The binder covered a surface of helices and loops on a glycerophosphodiester phosphodiesterase from Acidimicrobiales, where nonpolar side chains lay among charged ones. All structures and outcomes here came from computational prediction, and real binding may differ.

Target sequence: MSVRLIAHRGGSADAPANTPEAVMAAAAHGATDVEIDLHQTADGHLVVTHDALHGTRFISEMTIRHFATSQDDAGHPTVRLADVVDAASDAGLGLYLDVKQLLPGGIETVADVVDRSAARDRTVFASFRADLALEARRLTDLTTSVLFHDPGLDLNSLVACTGCDFLHPCFDVFGDPLAHFTPAWLDRARRTGAGIITWNTTSDEVADTVLEMGVDGICADDPAMLVRAVSRRATSPTRG

Starting design, a 76-residue helical minibinder: MKSVQEKFEGLSEEAQRVFLMILEDFNSEEEAIEVLEALAKKGNPENSEKLKKIVEDKKDKIDPETLKEIKKYLKK

Predicted starting complex, target first:
């Protein structure tokens, strides 16, 4: 019943994005969940980073050794899924895994890492790859979410084909996301039976608006902003 | 009606994956059905060319790594 307050990449204002330190910082700011970006190396290792391309190579074409060397050369830590899972478990946060790419069998590898932690019951397998979300639902009992940019997307077909638990519209790519979070769009989304998690919560106005719409989660770079929005709403007479 | 879900479930797992990789650009049930029917009969040269055209028309909206997988499937 309570709305998820999701720190994008761990809420990177206070620590490097997609790191255990960012996860701990998100908790300190009052986030309920942390979102992280997940890839798999050619030799099967689950790494946490946003960009699929490092130098001239896709992560899916690199071994963990090559990936780690590339990260060292760029002055970045090499972060594994297990490191973030441990941090989230220690901090009492849910995990929102934005899975960018996996090898065949990679769903089971993700599940193995998550299943051993206290964060397991609060983990969402999310992806822009609706096929990965379907595979996760078929092979595991993880909660699933599908991200998308297009406000005109056929949500009924998406949910009917994937069975996803959440729809995750990312409408900020069009400038003002509020132009697309309309009552008509919300009605279409709710008719699917899926929950709704929104991105990007760029301002107090966006946060207040989407919370008033009754979404199930809101995602932002600044988790403190999300907490303030919930606090404002809790003291509103119309909220009761 | 013969639903998107029913047509989808009738596809091979590989075809289902390809459909979902393309789906994010569909704005109507009719568009989805068109692709589902073409995938169901991919072995037919007419449907194979239809699929290639659909993918080409959408290529700028599909992640490059995902597009590579779709094209690999279409060559089968």
């Amino acid at each position: 019943m309570s709305v998820r307050l999701i720190a994008h990449r761990g809420g990177s204002a206070d620590a490097p994005a997609n790191t255990p330190e960012a996860v701990m910082a998100a908790a300190a700011h009052g986030a309920t969940d942390v979102e992280i970006d997940l890839h798999q190396t050619a030799d099967g290792h689950l790494v946490v980073t946003h960009d699929a391309l490092h130098g001239t190579r896709f992560i899916s074409e690199m071994t963990i050794r090559h990936f780690a060397t590339s990260q060292d050369d760029a002055g970045h830590p090499t972060v594994r899924l297990a490191d973030v899972v441990d941090a989230a478990s220690d901090a009492g946060l849910g995990l929102y895994l934005d899975v960018k790419q996996l090898l065949p069998g990679g769903i089971e590898t993700v599940a193995d890492v998550v299943d051993r932690s206290a964060a397991r019951d609060r983990t969402v397998f999310a992806s822009f790859r609706a096929d990965l979300a379907l595979e996760a639902r078929r092979l595991t009992d993880l909660t699933t979410s599908v991200l998308f940019h297009d406000p005109g997307l056929d949500l009924n077909s998406l949910v009917a084909c994937t069975g996803c638990d959440f729809l995750h519209p990312c409408f900020d790519v069009f400038g003002d996301p509020l132009a697309h979070f309309t009552p008509a769009w919300l009605d279409r989304a709710r008719r699917t039976g899926a929950g709704i998690i929104t991105w990007n919560t760029t301002s107090d106005e966006v946060a207040d608006t989407v919370l008033e719409m009754g979404v199930d989660g809101i995602c932002a770079d600044d988790p403190a902003m999300l907490v303030r929005a919930v606090s404002r709403r809790a003291t509103s007479p119309t909220r009761g | 009606m013969k639903s998107v879900q029913e047509k989808f479930e009738g596809l091979s797992e590989e075809a289902q994956r390809v459909f979902l990789m393309i789906l994010e650009d569909f704005n109507s049930e009719e568009e989805a059905i068109e692709v589902l029917e073409a995938l169901a009969k991919k072995g037919n040269p007419e449907n194979s060319e239809k699929l290639k055209k659909i993918v080409e028309d959408k290529k700028d909206k599909i992640d490059p790594e995902t597009l590579k997988e779709i094209k690999k499937y279409l060559k089968k």

The starting design served as the first baseline, and each trial was compared with the baseline then in place. Mutations always refer to the binder.

Trial 1 combined p.Phe8Lys, p.Arg17Lys and p.Leu20Arg. Phe8 had rested on target Leu134 and Cys161, Arg17 had formed a salt bridge with target Asp131, and Leu20 had nestled against target Ala130, Asp131, Leu134 and Thr162. Predicted affinity was far lower, and the variant could not be placed reliably. Burying charges on a largely nonpolar patch was probably costly, though no single mutation could be blamed.

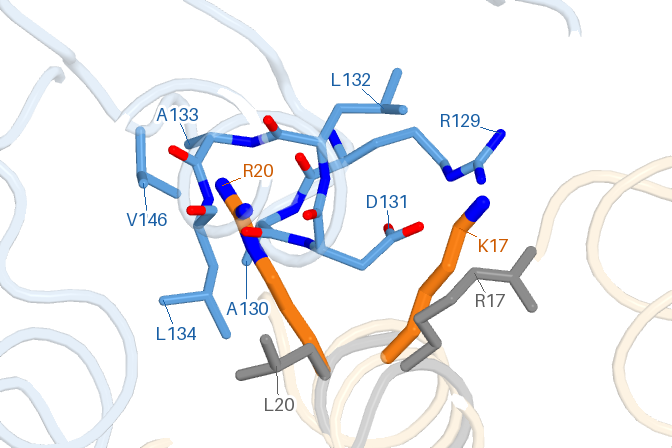
Mutations p.Leu20Arg and p.Arg17Lys, overlaid on the baseline pose near target Arg129, Asp131 and Leu134, with old side chains gray, new ones orange and target residues blue. The close-ups each come from a single predicted structure, whose polar contacts are dashed; the description keeps to bonds found in a majority of the models.

Trial 2 paired p.Arg17Glu with p.Glu65Arg. Arg17 had bridged to target Asp131 while lying near target Arg129, and Glu65 had lain against target Phe58 and hydrogen-bonded to target Ser60. The pair was computed to be strongly unfavorable. No dependable pose emerged. Either charge reversal could have been responsible, since Glu17 might repel target Asp131 and Arg65 might suit the glutamate's site poorly.

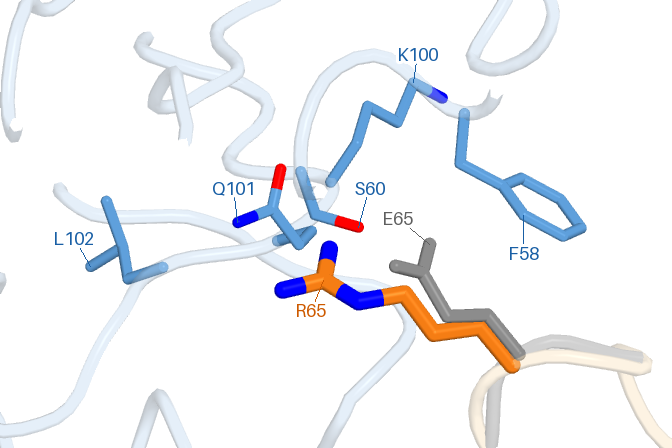
Mutation p.Glu65Arg, overlaid on the baseline pose near target Phe58, Ser60 and Gln101.

Trial 3 made p.Val4Leu and p.Phe8Tyr in the first helix, where Val4 had touched target Ser157 and Phe8 had covered target Leu134 and Cys161. These mutations were expected to hurt badly, and the binding arrangement became uncertain. Both added bulk, and the tyrosine hydroxyl may have lacked room or a hydrogen-bonding partner.

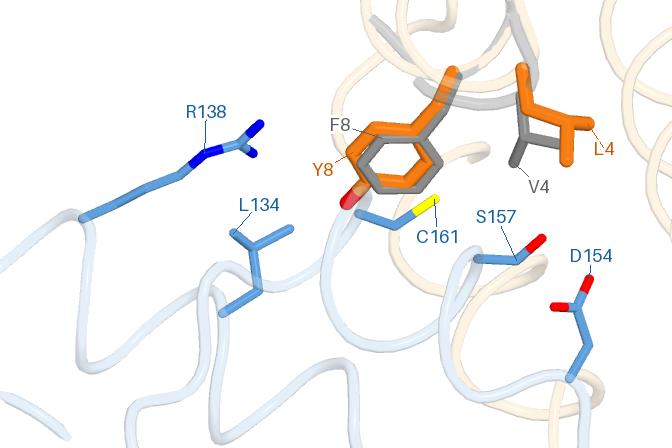
Mutations p.Phe8Tyr and p.Val4Leu, overlaid on the baseline pose near target Leu134, Ser157 and Cys161.

Trial 4 tested p.Gln5Lys, at a residue that had leaned on target Ala160. Predicted affinity was higher, and the variant became the baseline. Lys5 only grazed that alanine, so the contacts did not explain the gain.

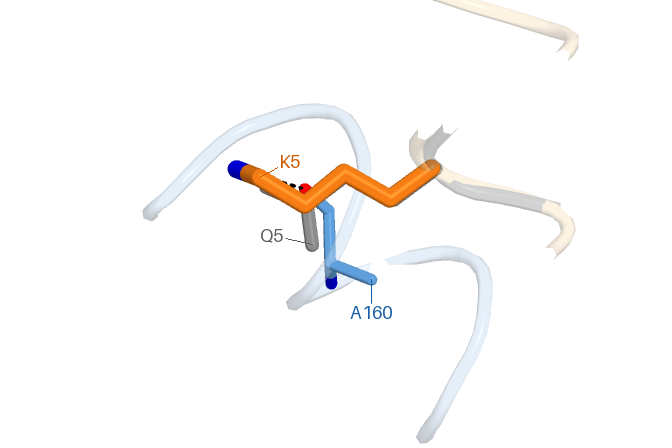
Mutation p.Gln5Lys beside target Ala160.

Trial 5 introduced p.Val4Thr, p.Arg17Lys and p.Asn27Arg. Val4 had met target Ser157, Arg17 had paired with target Asp131, and Asn27 had hydrogen-bonded to target Asp150 and the backbone of target Gly152. The set was computed to be unfavorable and was dropped. Thr4 kept its contact, while Lys17 still touched target Asp131 but made no salt bridge. Arg27 replaced the asparagine's hydrogen bonds with a salt bridge to target Asp150, which apparently did not offset what was lost.

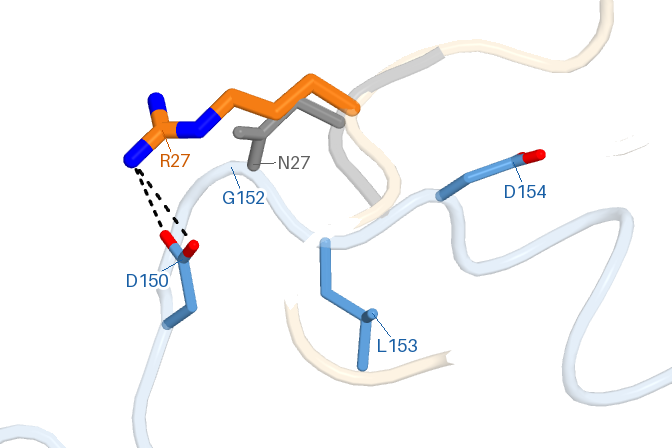
Mutation p.Asn27Arg near target Asp150, Gly152 and Asp154.

Trial 6 brought in p.Lys5Trp and p.Thr66Tyr. Lys5 had just brushed target Ala160, and Thr66 had done the same with target Arg129. Predicted affinity fell sharply, with no trustworthy placement of the binder. Light contact need not mean spare room, and either aromatic side chain may have crowded the interface.

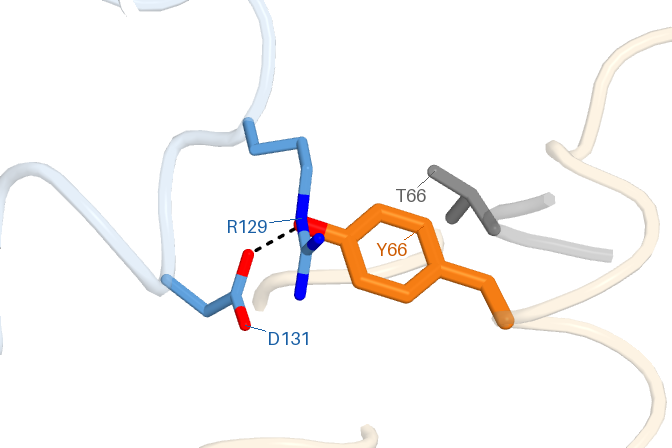
Mutation p.Thr66Tyr near target Arg129 and Asp131.

Trial 7 combined p.Asp25Asn and p.Ala32Met. Asp25, in a loop, had no persistent target contact, and Ala32, in the third helix, scarcely reached target Asp154 and Ser157. Together they were expected to help greatly, and both entered the baseline. Met32 settled against those residues, while Asn25 remained out of steady contact. Elsewhere, Val4 left target Ser157, Phe26 lost a backbone hydrogen bond to target Asp154, and Asn27 lost its bond to target Asp150. The longer methionine may have filled a gap, and removing a negative charge may have suited this acidic region, but the two effects were not separated.

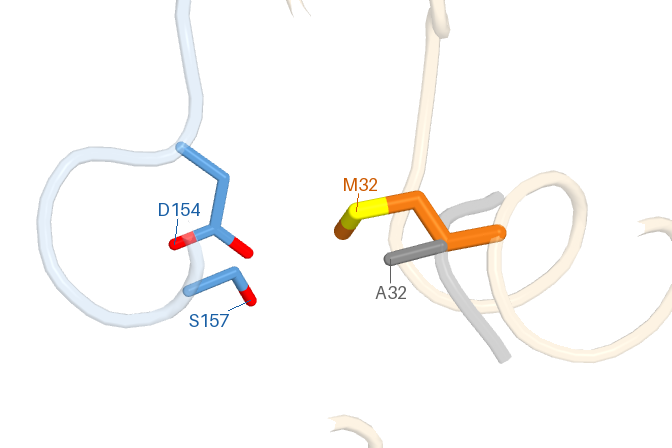
Mutation p.Ala32Met beside target Asp154 and Ser157.

Trial 8 tried p.Met21Tyr with p.Glu29Pro. Met21 had lain on target Asp131, whereas Glu29 by then had no lasting target contact. The combination was computed to be highly unfavorable and gave no reliable pose. A bulky ring at the interface or a proline in the third helix could have been the cause.

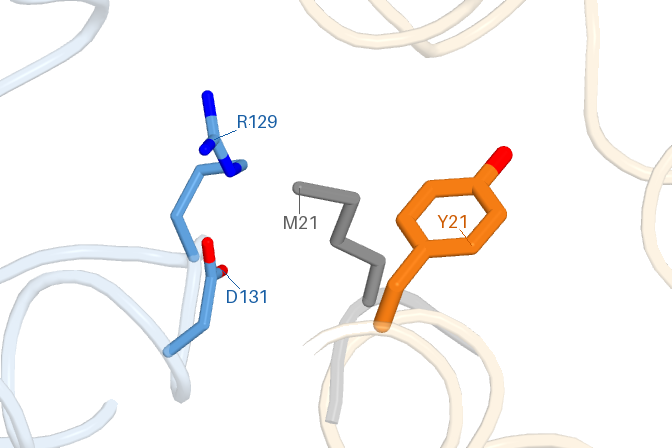
Mutation p.Met21Tyr near target Arg129 and Asp131.

Trial 9 applied p.Met21Tyr alone, again replacing the methionine on target Asp131. Predicted affinity was much lower. Tyr21 pressed against target Arg129 and Asp131, while Arg17 moved away from the former and lost its salt bridge to the latter. Thr66, which had come to rest on target Arg129, lost that contact. The rigid ring seemed to displace its neighbors, and this mutation could have accounted for trial 8.

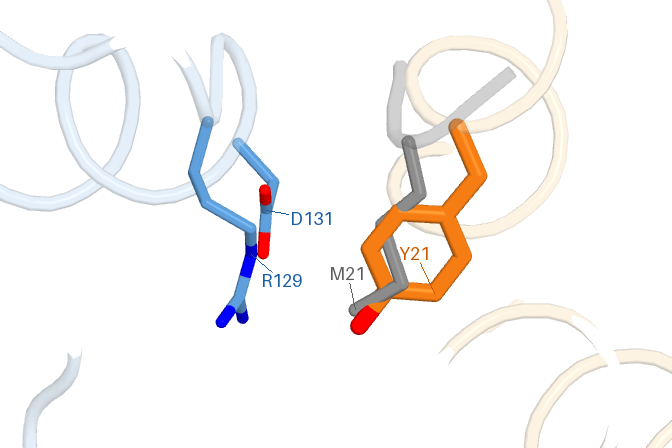
Mutation p.Met21Tyr beside target Arg129 and Asp131.

Trial 10 tested p.Glu65Lys in the fifth helix, where the glutamate had engaged target Phe58 and Ser60. This was expected to hurt considerably. Lys65 kept a hydrogen bond to the serine but left the phenylalanine. Thr66 also parted from target Arg129, and Lys68 lost a salt bridge to target Glu61. A positive side chain here appeared to unseat this part of the helix, consistent with the arginine in trial 2.

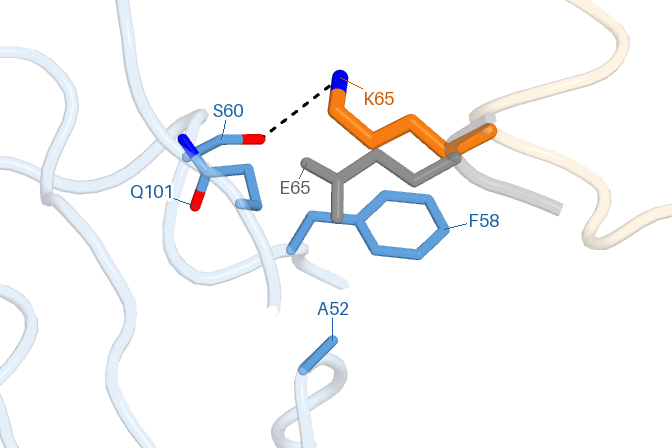
Mutation p.Glu65Lys near target Phe58, Ser60 and Gln101.

Trial 11 joined p.Leu20Tyr to p.Lys68Asn. Leu20 had sat among target Ala130, Asp131, Leu134 and Thr162, and Lys68 had paired with target Glu61. Predicted affinity dropped steeply, and the pose was unresolved. Tyrosine may have been too large for the leucine's niche, and neutral asparagine could not preserve the salt bridge, so either might have mattered.

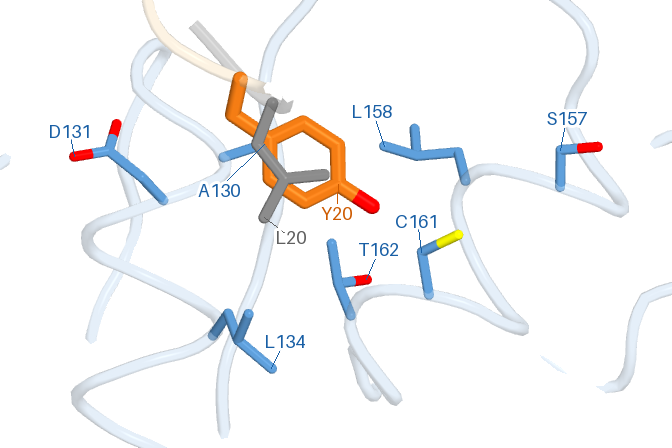
Mutation p.Leu20Tyr among target Ala130, Asp131, Leu134 and Thr162.

Trial 12 combined p.Met21Tyr and p.Glu24Ser. Met21 had contacted target Asp131, while Glu24 had lain along target Phe148 and Asp150 and hydrogen-bonded to the backbone of target His149 and Asp150. The pair was computed to be very unfavorable, and no convincing complex resulted. Serine was probably too short to keep those bonds, but Tyr21 was already damaging alone, leaving the serine's share unknown.

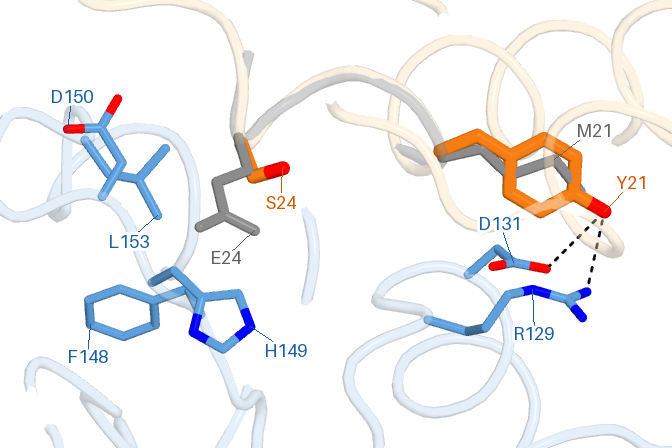
Mutations p.Glu24Ser and p.Met21Tyr near target Asp131, Phe148, His149 and Asp150.

Trial 13 introduced p.Gln16Trp, p.Leu23Tyr and p.Met32His. Gln16 had hydrogen-bonded to target Arg138, Leu23 had touched target Leu158, and Met32 had covered target Asp154 and Ser157. The three were expected to hurt severely. Trp16 traded the hydrogen bond for contact with target Cys161, and His32 hardly reached target Asp154. Tyr23 spread over target Leu153, Ser157 and Leu158, hydrogen-bonding to the backbone of target Asp154 and Leu158. Meanwhile, Lys5 shifted from target Ala160 to Cys161, and Phe8 lost target Leu134 and Cys161. The larger rings may have won contacts by prying the first helix from its seat.

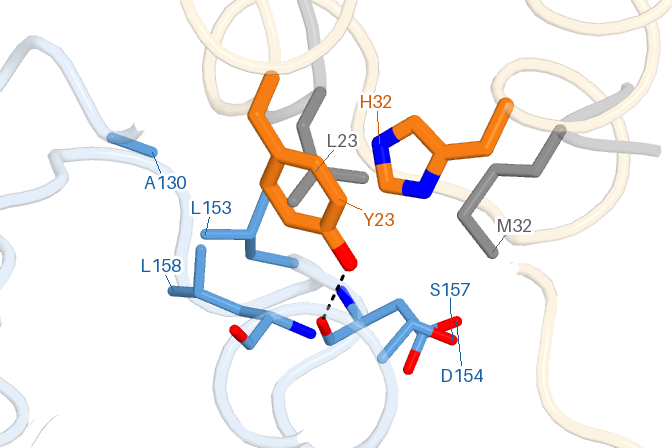
Mutations p.Leu23Tyr and p.Met32His near target Leu153, Asp154, Ser157 and Leu158.

Trial 14 made p.Phe26Ile, p.Glu29Pro and p.Ile33Ala, at loop and third-helix positions without steady target contacts. The set was computed to be favorable and was carried forward. The new residues also stayed clear of the target. Leu23 gained contact with target Leu153, although Met32 left target Ser157 and Glu69 lost a salt bridge to target Arg129. Any benefit was probably indirect, perhaps through reshaping of the loop. Proline can suit the start of a helix, and its acceptance here pointed further to Tyr21 as the trouble in trial 8.

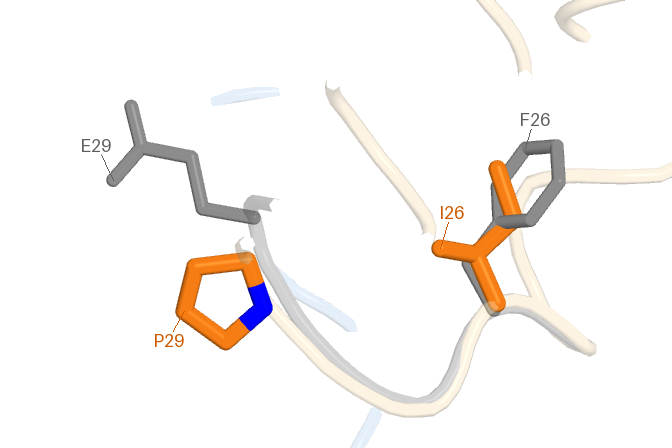
Mutations p.Phe26Ile and p.Glu29Pro, with no target residue close enough to be drawn.

Trial 15 combined p.Phe8Arg, p.Arg17Tyr and p.Lys68Tyr. Phe8 had rested on target Leu134 and Cys161, Arg17 had lain against target Asp131, and Lys68 had bridged to target Glu61. Predicted affinity was far lower, and the binder's position was unclear. A charge on the nonpolar patch and the removal of positive charges beside acidic residues were both plausible causes.

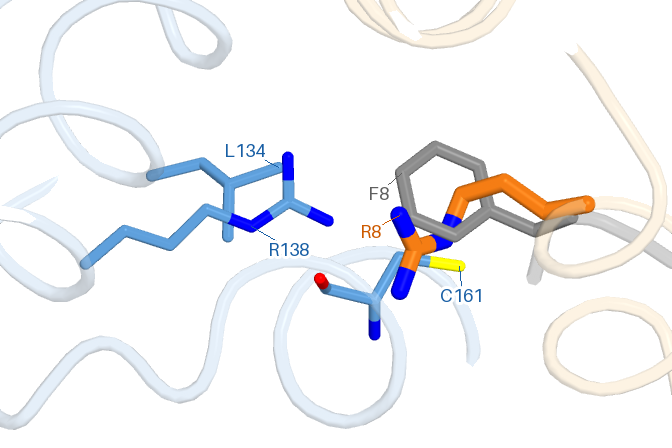
Mutation p.Phe8Arg, overlaid on the baseline pose near target Leu134, Arg138 and Cys161.

The best design was that of trial 14, carrying p.Gln5Lys, p.Asp25Asn, p.Phe26Ile, p.Glu29Pro, p.Ala32Met and p.Ile33Ala. Its interface was modelled with confidence, and its predicted affinity was far higher than at the start.

Final design: MKSVKEKFEGLSEEAQRVFLMILENINSPEEMAEVLEALAKKGNPENSEKLKKIVEDKKDKIDPETLKEIKKYLKK

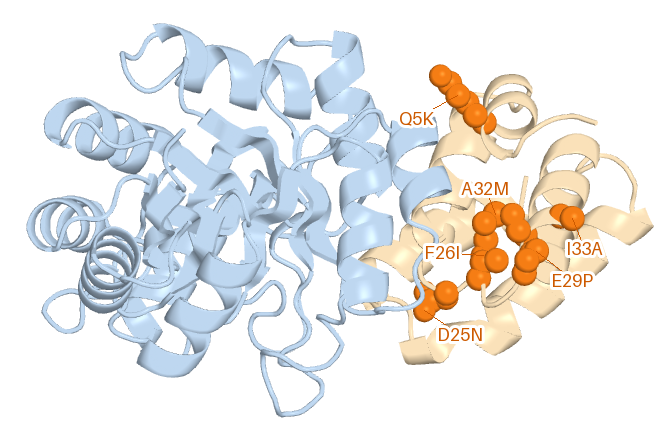
The whole final complex, with the target pale blue, the binder pale orange and side chains that differ from the start as orange spheres.

The predictions favored a nonpolar center, with binder Phe8 on target Leu134 and Cys161, binder Leu20 between target Ala130, Asp131, Leu134 and Thr162, and binder Leu23 on target Leu153 and Leu158. Flexible methionines suited binder positions 21 and 32, against target Asp131 and Asp154 respectively. Around this center, the favored design kept Gln16 bonded to target Arg138, Arg17 against target Asp131, Glu24 bonded to the target backbone at His149 and Asp150, Glu65 at target Phe58, Gln101 and Ser60, Thr66 on target Arg129, and Lys68 paired with target Glu61. Its gains came with lysine at position 5 and with changes in the loop and third helix.

The clearest things to avoid, each computed to be strongly unfavorable alone, were tyrosine at binder position 21 and lysine at 65. Charged or larger side chains at 8 and 20, and new aromatic rings elsewhere on the contact face, were also disfavored, though only ever in combination with other mutations.